Tuning a nanobody against a zinc ribbon protein

The starting design is a 113-residue nanobody set against a helix and neighbouring loops of its target, a putative zinc ribbon domain-containing protein from Eubacteriales.

Target: MDMMEMKDMKICQSCGMPMKEDQFGTNADGSKNDTYCCYCYKDGEFAQNCTMEEMADFCAPFEVEGGRSKTVEEAKEGLMTYFSTLLRWKEK

Starting design: QVQLQESGGGLVQAGGSLRLSCAASGNTSNINNDGWYRQAPGKEREFVAAIKFGVETAYADSVKGRFTISRDNAKNTVYLQMNSLKPEDTAVYYCASGFGTYWGQGTQVTVSS

Structure prediction before any mutation:
């Protein structure tokens, strides 16, 4: 069941986390935002002004801890590539 | 808009323990993604421990089993419990929050043999 729910889950377009409905961010009017998670987006604004590289640097150790990468350097490269596909970080 | 203040550093003998605190103030709503980093003289800053979404933790290999990161959400404070300290743990320790957006000024930890 969790794998089926994960397949259907929205992915935060800032940090890449799969979101359940209680993890959605909020718009300026208080309604739920299903593009960004509550850790990244509140009251219609991003909660932090970090760069994509700073986000990748922070998240990289968790990729190593989870066994998805061997080193933080490898994880950061993968995260930079992945984050560049997300709406927050795409070139406009 | 968010200020971080580290405390709890000091001089300790090898094998001893210290608990570092990082108190956040200012606009602290949803500040849940915190980390500890350290820098020894002449070396680059290195990752020590982090907590993501307030619950998921990661540690550098050199500190696993000895250091524990935790967070008190009511106090907007993140902690680093450091046990079994070694001289090579000597460094200035910095806390960071908001996915690395905010940084403290650092607290010195010195471990003597």
């Amino acid at each position: 069941m969790d794998m089926m729910e994960m397949k259907d889950m929205k992915i935060c377009q800032s940090c890449g986390m799969p979101m359940k409905e209680d993890q959605f961010g909020t718009n300026a009017d208080g309604s739920k935002n299903d593009t960004y998670c509550c850790y990244c987006y509140k009251d219609g604004e991003f909660a932090q002004n970090c760069t994509m590289e700073e986000m990748a640097d922070f998240c990289a150790p968790f990729e190593v801890e989870g066994g998805r990468s061997k080193t933080v350097e490898e994880a950061k490269e993968g995260l930079m590539t992945y984050f560049s596909t997300l709406l927050r970080w795409k070139e406009k | 808009q968010v200020q971080l203040q580290e405390s709890g550093g000091g001089l300790v003998q090898a094998g001893g323990s210290l608990r570092l605190s990082c108190a956040a103030s200012g606009n602290t709503s949803n500040i849940n993604n915190d980390g500890w980093y350290r820098q020894a003289p002449g070396k680059e800053r290195e990752f020590v421990a982090a907590i993501k979404f307030g619950v998921e933790t990661a540690y550098a290999d050199s500190v696993k089993g000895r250091f524990t990161i935790s967070r008190d959400n009511a106090k907007n404070t993140v902690y680093l419990q450091m046990n079994s300290l070694k001289p090579e743990d000597t460094a200035v320790y910095y806390c960071a929050s908001g996915f690395g957006t905010y940084w403290g000024q650092g607290t010195q930890v010195t471990v003597s043999s």

Numbering runs sequentially along each chain, without an antibody scheme. The binder's CDR2 loop covers Phe58, Pro61, Phe62 and Glu65 on the target helix, CDR1 reaches the target's Tyr39 and Lys42, and CDR3 lies against its Cys40, Gln48, Met55 and Phe58. All structures and outcomes here are computed predictions, not measurements.

Round 1. Does p.Asn32Asp + p.Ala58Arg make this nanobody a better binder? Prediction: no, a far worse one. Originally, Asn32 in CDR1 rests on target Tyr39, and Ala58 in CDR2 sits against target Pro61, Phe62 and Glu65. The variant has no reliable binding position. Arginine may be too large for alanine's space, but the two mutations cannot be separated.

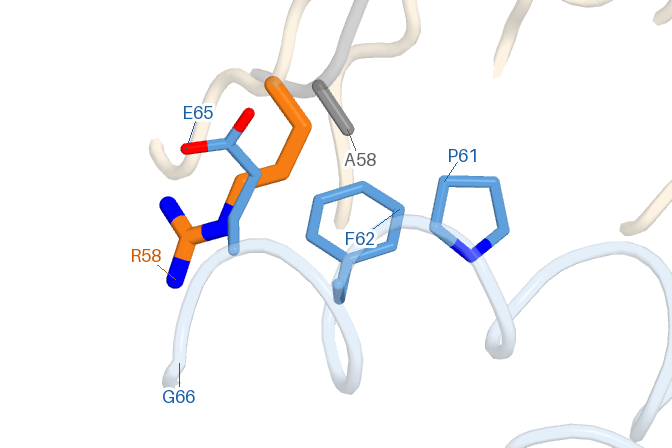
Close-up of p.Ala58Arg, with the old side chain gray, the new one orange, and target Pro61, Phe62, Glu65 and Gly66 blue. Throughout, dashed lines are the polar contacts of just the one model drawn; the text counts only contacts that most of the models share.

Round 2. True or false: relative to the current lead, p.Phe53Ile would favor binding? Prediction: false; it would disfavor binding. In CDR2, Phe53 spans target Cys15, Met17 and Tyr39, whereas isoleucine misses Cys15. The shorter, branched side chain seems to give up contact without supplying anything in return.

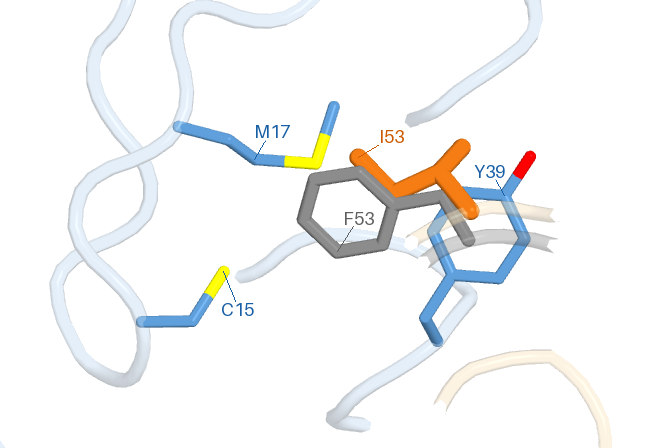
The p.Phe53Ile mutation beside target Cys15, Met17 and Tyr39.

Round 3. Would p.Ala58Tyr + p.Tyr59Arg be a step backward? Prediction: yes, binding worsens greatly. In the lead's CDR2, Ala58 nestles against the target helix and Tyr59 grazes target Glu65. The variant cannot be placed with confidence. A ring at binder position 58 might crowd the helix, although the arginine could also contribute.

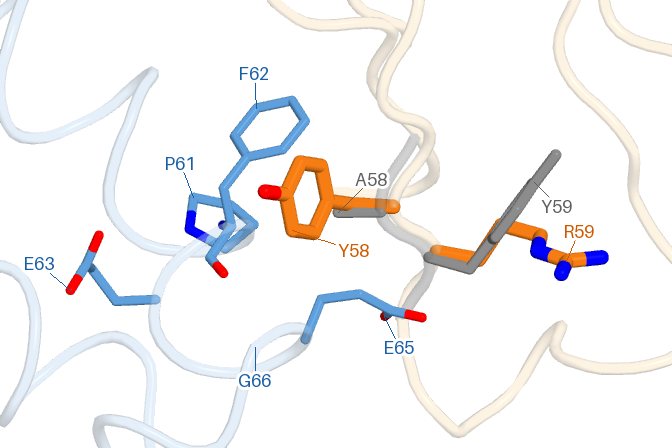
The p.Ala58Tyr + p.Tyr59Arg variant laid onto the earlier pose, with target Pro61, Phe62 and Glu65.

Round 4. Does the p.Asn32Trp variant outperform the current lead at binding? Prediction: no, it underperforms. Both side chains lean on target Tyr39, so the large indole finds no new partner. The contacts alone do not explain the decline.

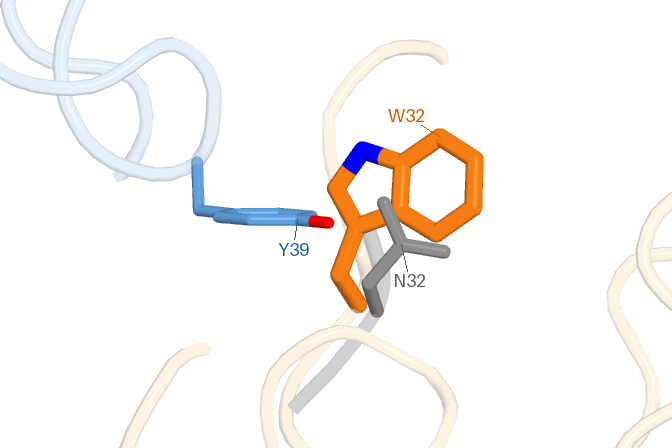
The p.Asn32Trp mutation beside target Tyr39.

Round 5. What does p.Gly54Glu do to target engagement? Prediction: probably stronger engagement. Gly54 in CDR2 has no consistent contact, while glutamate lies against target Tyr39, and binder Phe99 now also reaches target Cys15. The gain plausibly comes from covering more of the tyrosine with a side chain where there was none. This variant becomes the current lead.

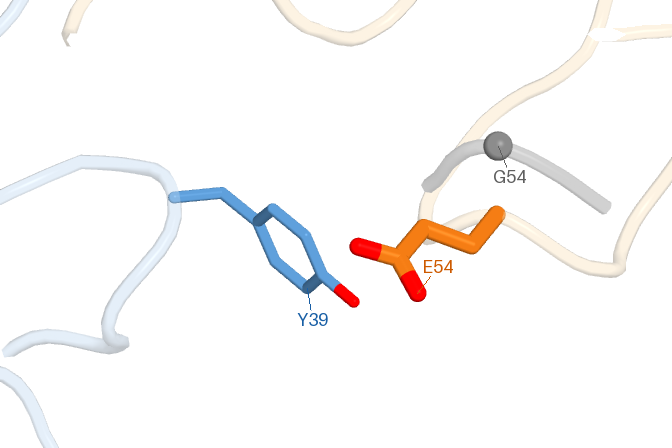
The p.Gly54Glu mutation with target Tyr39.

Round 6. Does p.Ser29Thr + p.Ala50Leu + p.Glu56Arg make a better binder? Prediction: no, a much worse one. Position 29 in CDR1 loses its backbone hydrogen bond to target Lys42. In CDR2, Leu50 keeps target Phe58 and Phe62 and adds Pro61, but Arg56 only skims Phe62, where Glu56 sits firmly. Binder Phe99 and Thr101 also lose target Cys15 and Gln48, respectively, suggesting a shifted fit.

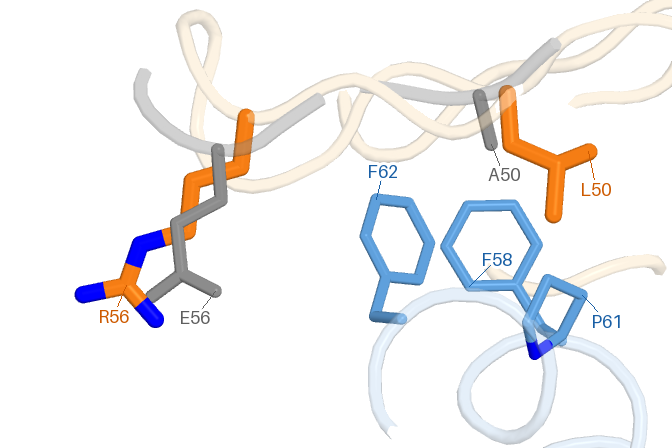
The p.Ala50Leu + p.Glu56Arg mutations with target Phe58, Pro61 and Phe62.

Round 7. True or false: p.Ile51Phe + p.Thr57Val + p.Gly100Arg would favor binding? Prediction: false; it would strongly disfavor binding. CDR2 positions 51 and 57 remain at the margin of the interface. In CDR3, Arg100 settles on target Phe58, which glycine only brushes. However, binder Ala50 loses that same ring and Phe99 loses target Cys15, losses that may outweigh the new contact.

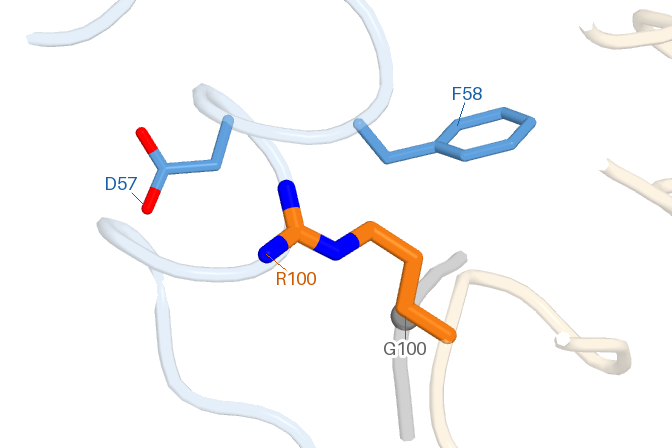
The p.Gly100Arg mutation near target Asp57 and Phe58.

Round 8. Would p.Asn32Arg + p.Thr101Asn be a step backward? Prediction: yes, binding worsens sharply. In the current lead, Asn32 hydrogen-bonds to the target's Tyr39 backbone and to its Gln48. Arginine still touches Tyr39 but forms neither bond. Asn101 in CDR3 keeps target Gln48 and adds Asn49, which apparently does not compensate.

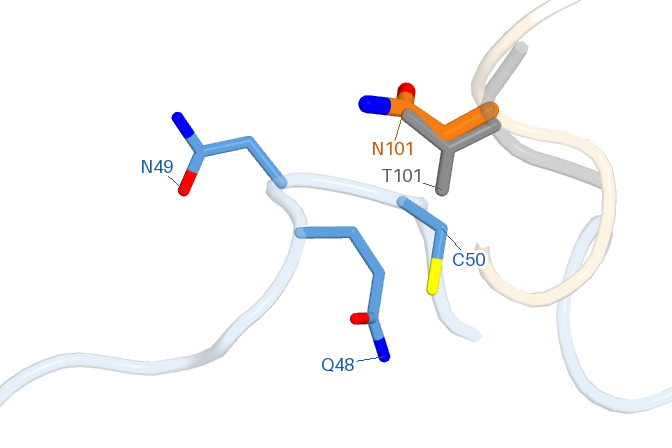
The p.Thr101Asn mutation near target Gln48, Asn49 and Cys50.

Round 9. Does the p.Lys52Leu variant outperform the current lead? Prediction: no, it underperforms. Either residue at this CDR2 position lies against target Phe58 and Phe62, and binder Phe99 even gains target Cys59, so the contacts offer no clear cause. A long, flexible side chain with a charged tip may suit these rings better than a branched, oily one.

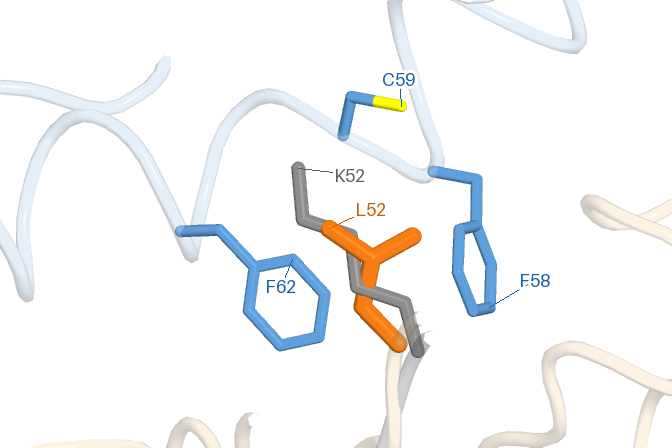
The p.Lys52Leu mutation with target Phe58, Cys59 and Phe62.

Round 10. How does p.Ala50Arg + p.Phe53Pro + p.Thr101Ile affect target engagement? Prediction: probably far weaker engagement. In the lead, Ala50 faces target Phe58 and Phe62, Phe53 covers the patch around target Tyr39, and Thr101 meets target Gln48. No dependable complex emerges for the variant. Burying a bulky charge or constraining CDR2 with proline could each be responsible.

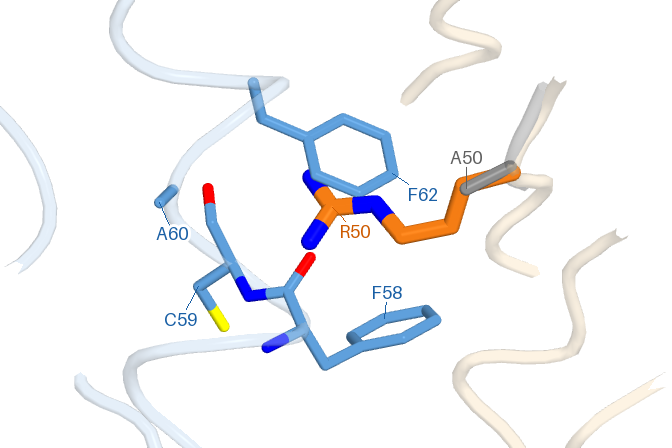
The p.Ala50Arg mutation laid onto the earlier pose, with target Phe58, Cys59, Ala60 and Phe62.

Round 11. Does p.Asn30Asp + p.Ala50Tyr improve the binder? Prediction: no, it becomes far worse. The lead's Asn30, in CDR1, hydrogen-bonds to the backbone of target Ala47 and uses its own backbone to bond to target Gln48. The variant's placement is uncertain. Aspartate lacks asparagine's side-chain hydrogen bond donor, and tyrosine may not fit where Ala50 meets the helix.

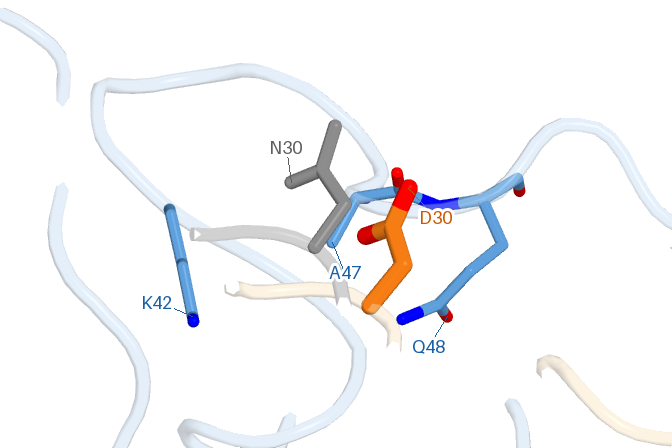
The p.Asn30Asp mutation laid onto the earlier pose, with target Lys42, Ala47 and Gln48.

Round 12. True or false: p.Asn32Arg + p.Asn33Tyr would favor binding? Prediction: false; it would heavily disfavor binding. The lead's Asn32 bonds to target Tyr39 and Gln48, while its CDR1 neighbour Asn33 rests on target Phe58. With both enlarged, the nanobody finds no convincing position, perhaps because this stretch needs compact residues.

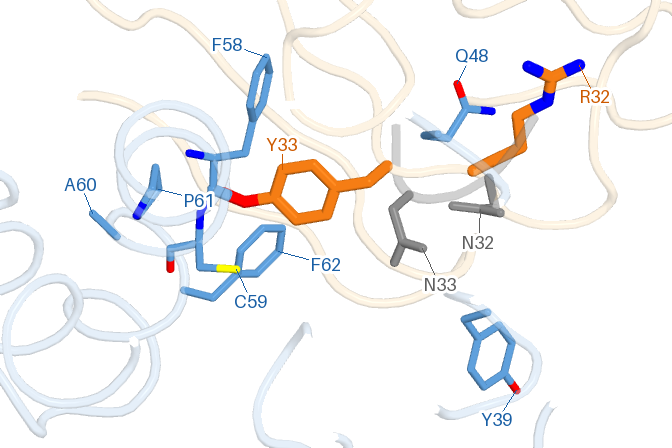
The p.Asn32Arg + p.Asn33Tyr mutations with target Tyr39, Gln48 and Phe58 through Phe62.

Round 13. Would p.Phe99Leu be a step backward? Prediction: yes, a large one. Phe99 in CDR3 sits among target Cys15, Cys40, Met55 and Phe58. Leucine keeps Met55 and Phe58 but trades those cysteines for Gln48 and Cys50, and binder Thr101 loses target Gln48. Since both side chains are hydrophobic, this sulfur-rich pocket likely prefers the ring's reach and flat shape.

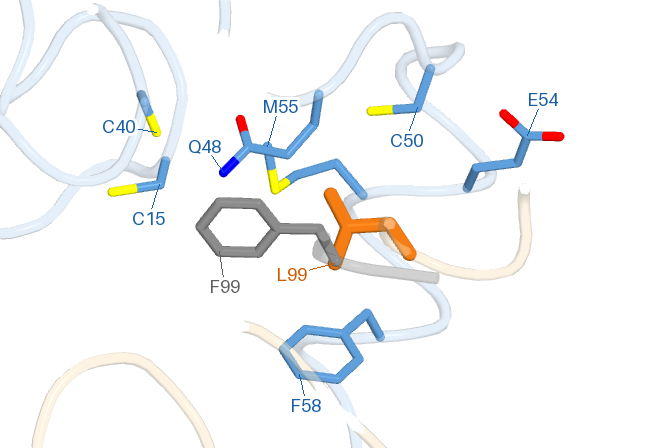
The p.Phe99Leu mutation with target Cys15, Cys40, Gln48, Cys50, Met55 and Phe58.

Round 14. Does p.Thr57Pro + p.Ala58Ser + p.Phe99Tyr outperform the current lead? Prediction: no, it falls far short. The lead's Thr57 hardly meets the target, but Ala58 sits on the helix and Phe99 occupies the pocket. The variant yields no trustworthy arrangement. New hydroxyls could be costly to bury at those sites, and proline could distort CDR2.

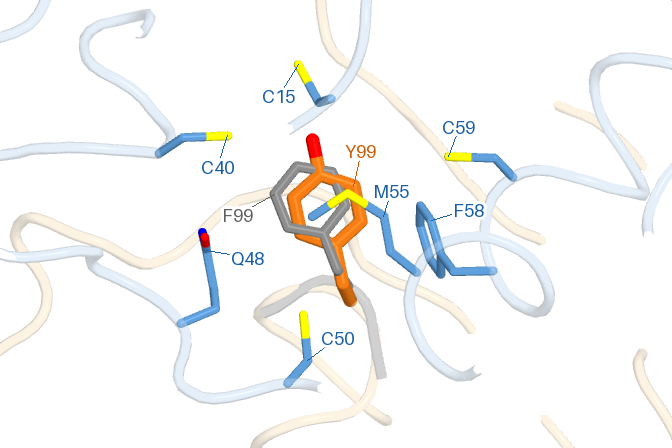
The p.Phe99Tyr mutation among target Cys15, Cys40, Met55 and Phe58.

Round 15. What follows from p.Lys52Arg + p.Gly100Leu? Prediction: probably stronger engagement. Arg52 preserves lysine's contacts with target Phe58 and Phe62, though it lies near the like charge of target Arg68. Where glycine only brushes Phe58, Leu100 covers target Glu54, Asp57 and Phe58. That broader hold on the helix may explain the gain, but neither mutation is tested alone. Both are carried forward.

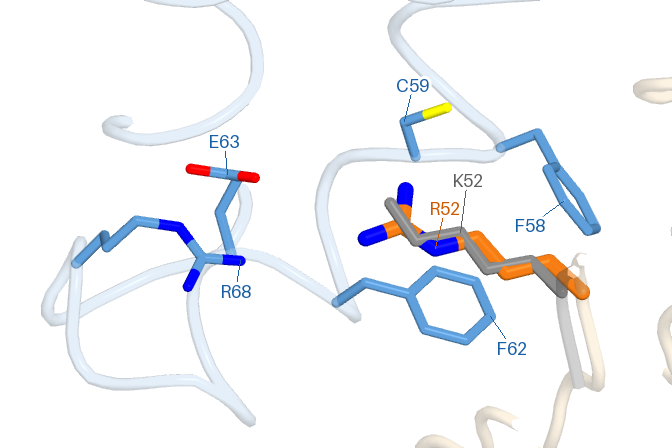
The p.Lys52Arg mutation near target Phe58, Phe62 and Arg68.

Round 16. Does p.Asp34Met + p.Ala58Met make a better binder? Prediction: no, a far worse one. Position 34 in CDR1 still only grazes target Phe58, and Met58 meets the same helix residues as alanine. Meanwhile, binder Asn30 slips from target Ala47 and Leu100 from target Glu54. The added bulk may nudge the nanobody out of place.

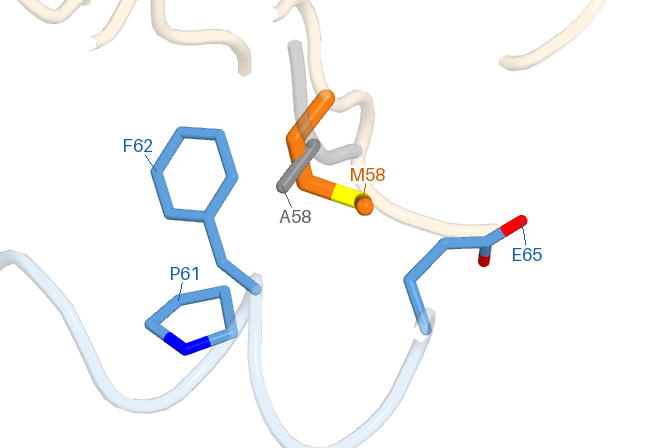
The p.Ala58Met mutation with target Pro61, Phe62 and Glu65.

Round 17. True or false: p.Asn30Ser + p.Phe53Asn + p.Glu56Asn would favor binding? Prediction: true. Ser30 gives up target Ala47 but keeps its backbone bond to Gln48, and Asn56 stays on target Phe62. Asn53 releases target Cys15 and Met17, remains against Tyr39 and adds a hydrogen bond to it through the binder's backbone. Binder Arg52 picks up target Met17, and Asn32 regains its bond to target Gln48. Together these gains may repay the loss of the ring, and all three mutations join the lead.

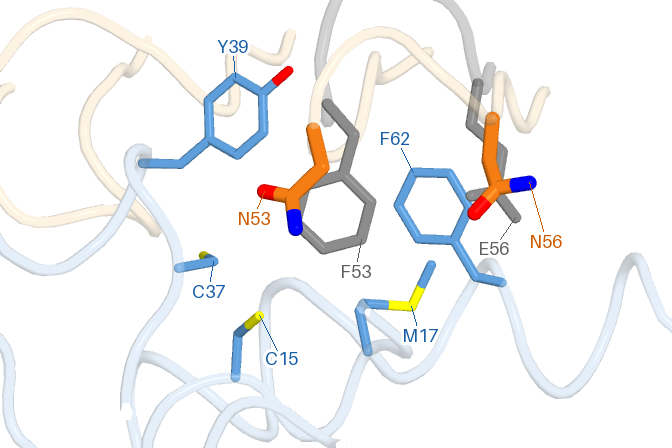
The p.Phe53Asn + p.Glu56Asn mutations with target Cys15, Met17, Tyr39 and Phe62.

Round 18. Would p.Gly35Met + p.Asn56Tyr + p.Gly98Tyr be a step backward? Prediction: yes, binding worsens greatly. Replacing glycines that scarcely reach the target, Met35 in CDR1 meets its Phe58 and Pro61, and Tyr98 in CDR3 its Gln48. Tyr56 adds target Met17 to Phe62, and binder Arg52 gains target Cys15 and Cys59. Yet binder Ser30 and Asn32 lose their hydrogen bonds to the target, which the added contacts apparently cannot replace.

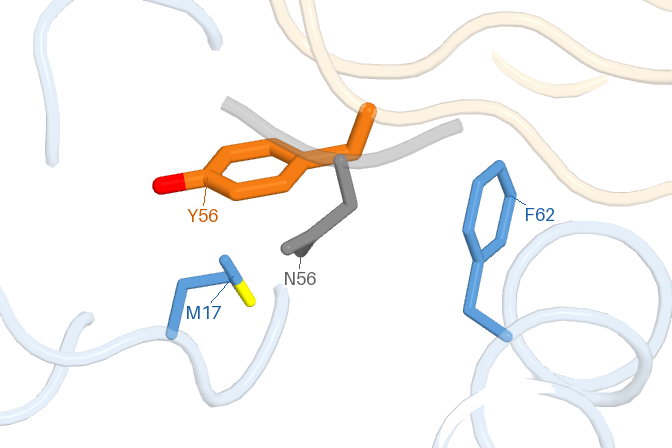
The p.Asn56Tyr mutation beside target Met17 and Phe62.

Round 19. Does the p.Tyr102Phe variant outperform the current lead? Prediction: no, they perform about alike. Tyr102 in CDR3 skims target Ala47 and Gln48, and phenylalanine skims only Gln48, while binder Phe99 gains target Cys50. The hydroxyl seems to matter little at this edge, and the lead keeps its tyrosine.

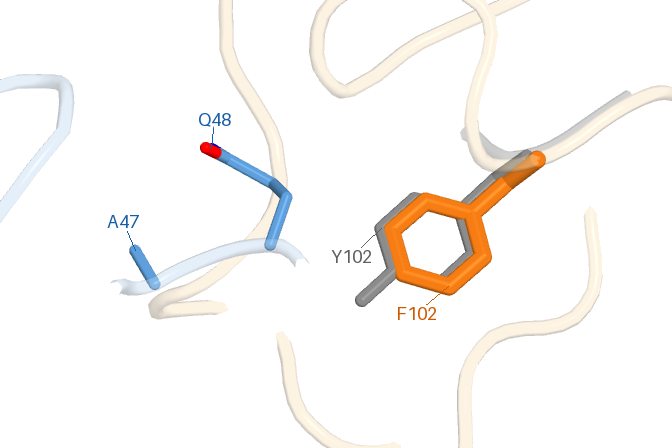
The p.Tyr102Phe mutation near target Ala47 and Gln48.

The best design is the lead from round 17, carrying p.Asn30Ser + p.Lys52Arg + p.Phe53Asn + p.Gly54Glu + p.Glu56Asn + p.Gly100Leu. Its interface is confidently modelled, and it is predicted to bind far better than the starting design.

Final design: QVQLQESGGGLVQAGGSLRLSCAASGNTSSINNDGWYRQAPGKEREFVAAIRNEVNTAYADSVKGRFTISRDNAKNTVYLQMNSLKPEDTAVYYCASGFLTYWGQGTQVTVSS

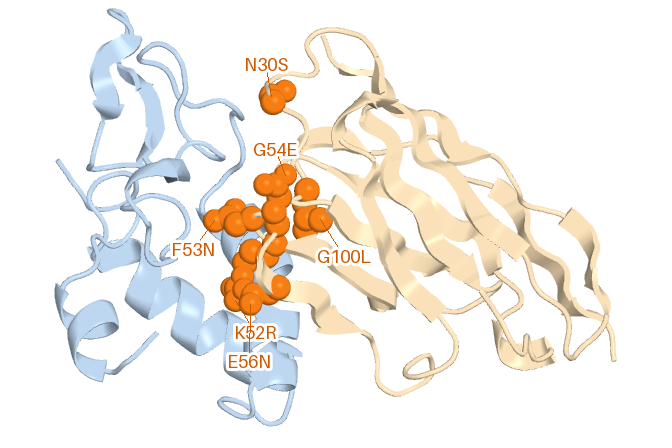
The whole final complex, with the target pale blue, the binder pale orange and side chains that differ from the start as orange spheres.

What does this target want from a binder? The predictions favor one that surrounds target Phe58 and Phe62 while hydrogen-bonding to target Tyr39 and Gln48. On the binder, that means phenylalanine at 99 for the sulfur-rich pocket, a long, positively charged side chain at 52, and glutamate at 54 against the tyrosine, each supported by a single mutation. Combined mutations also point, less firmly, to leucine at 100, alanines at 50 and 58, and compact polar residues at 30, 32, 33, 53 and 56. The framework adds Phe47 against target Pro61 and a salt bridge from Lys64 to target Glu65, though neither is varied here.

The predictions argue against leucine at binder positions 52 or 99, bulky residues at 32, and probably bulk at 50 or 58. They also discourage extra packing that comes at the expense of the CDR1 hydrogen bonds.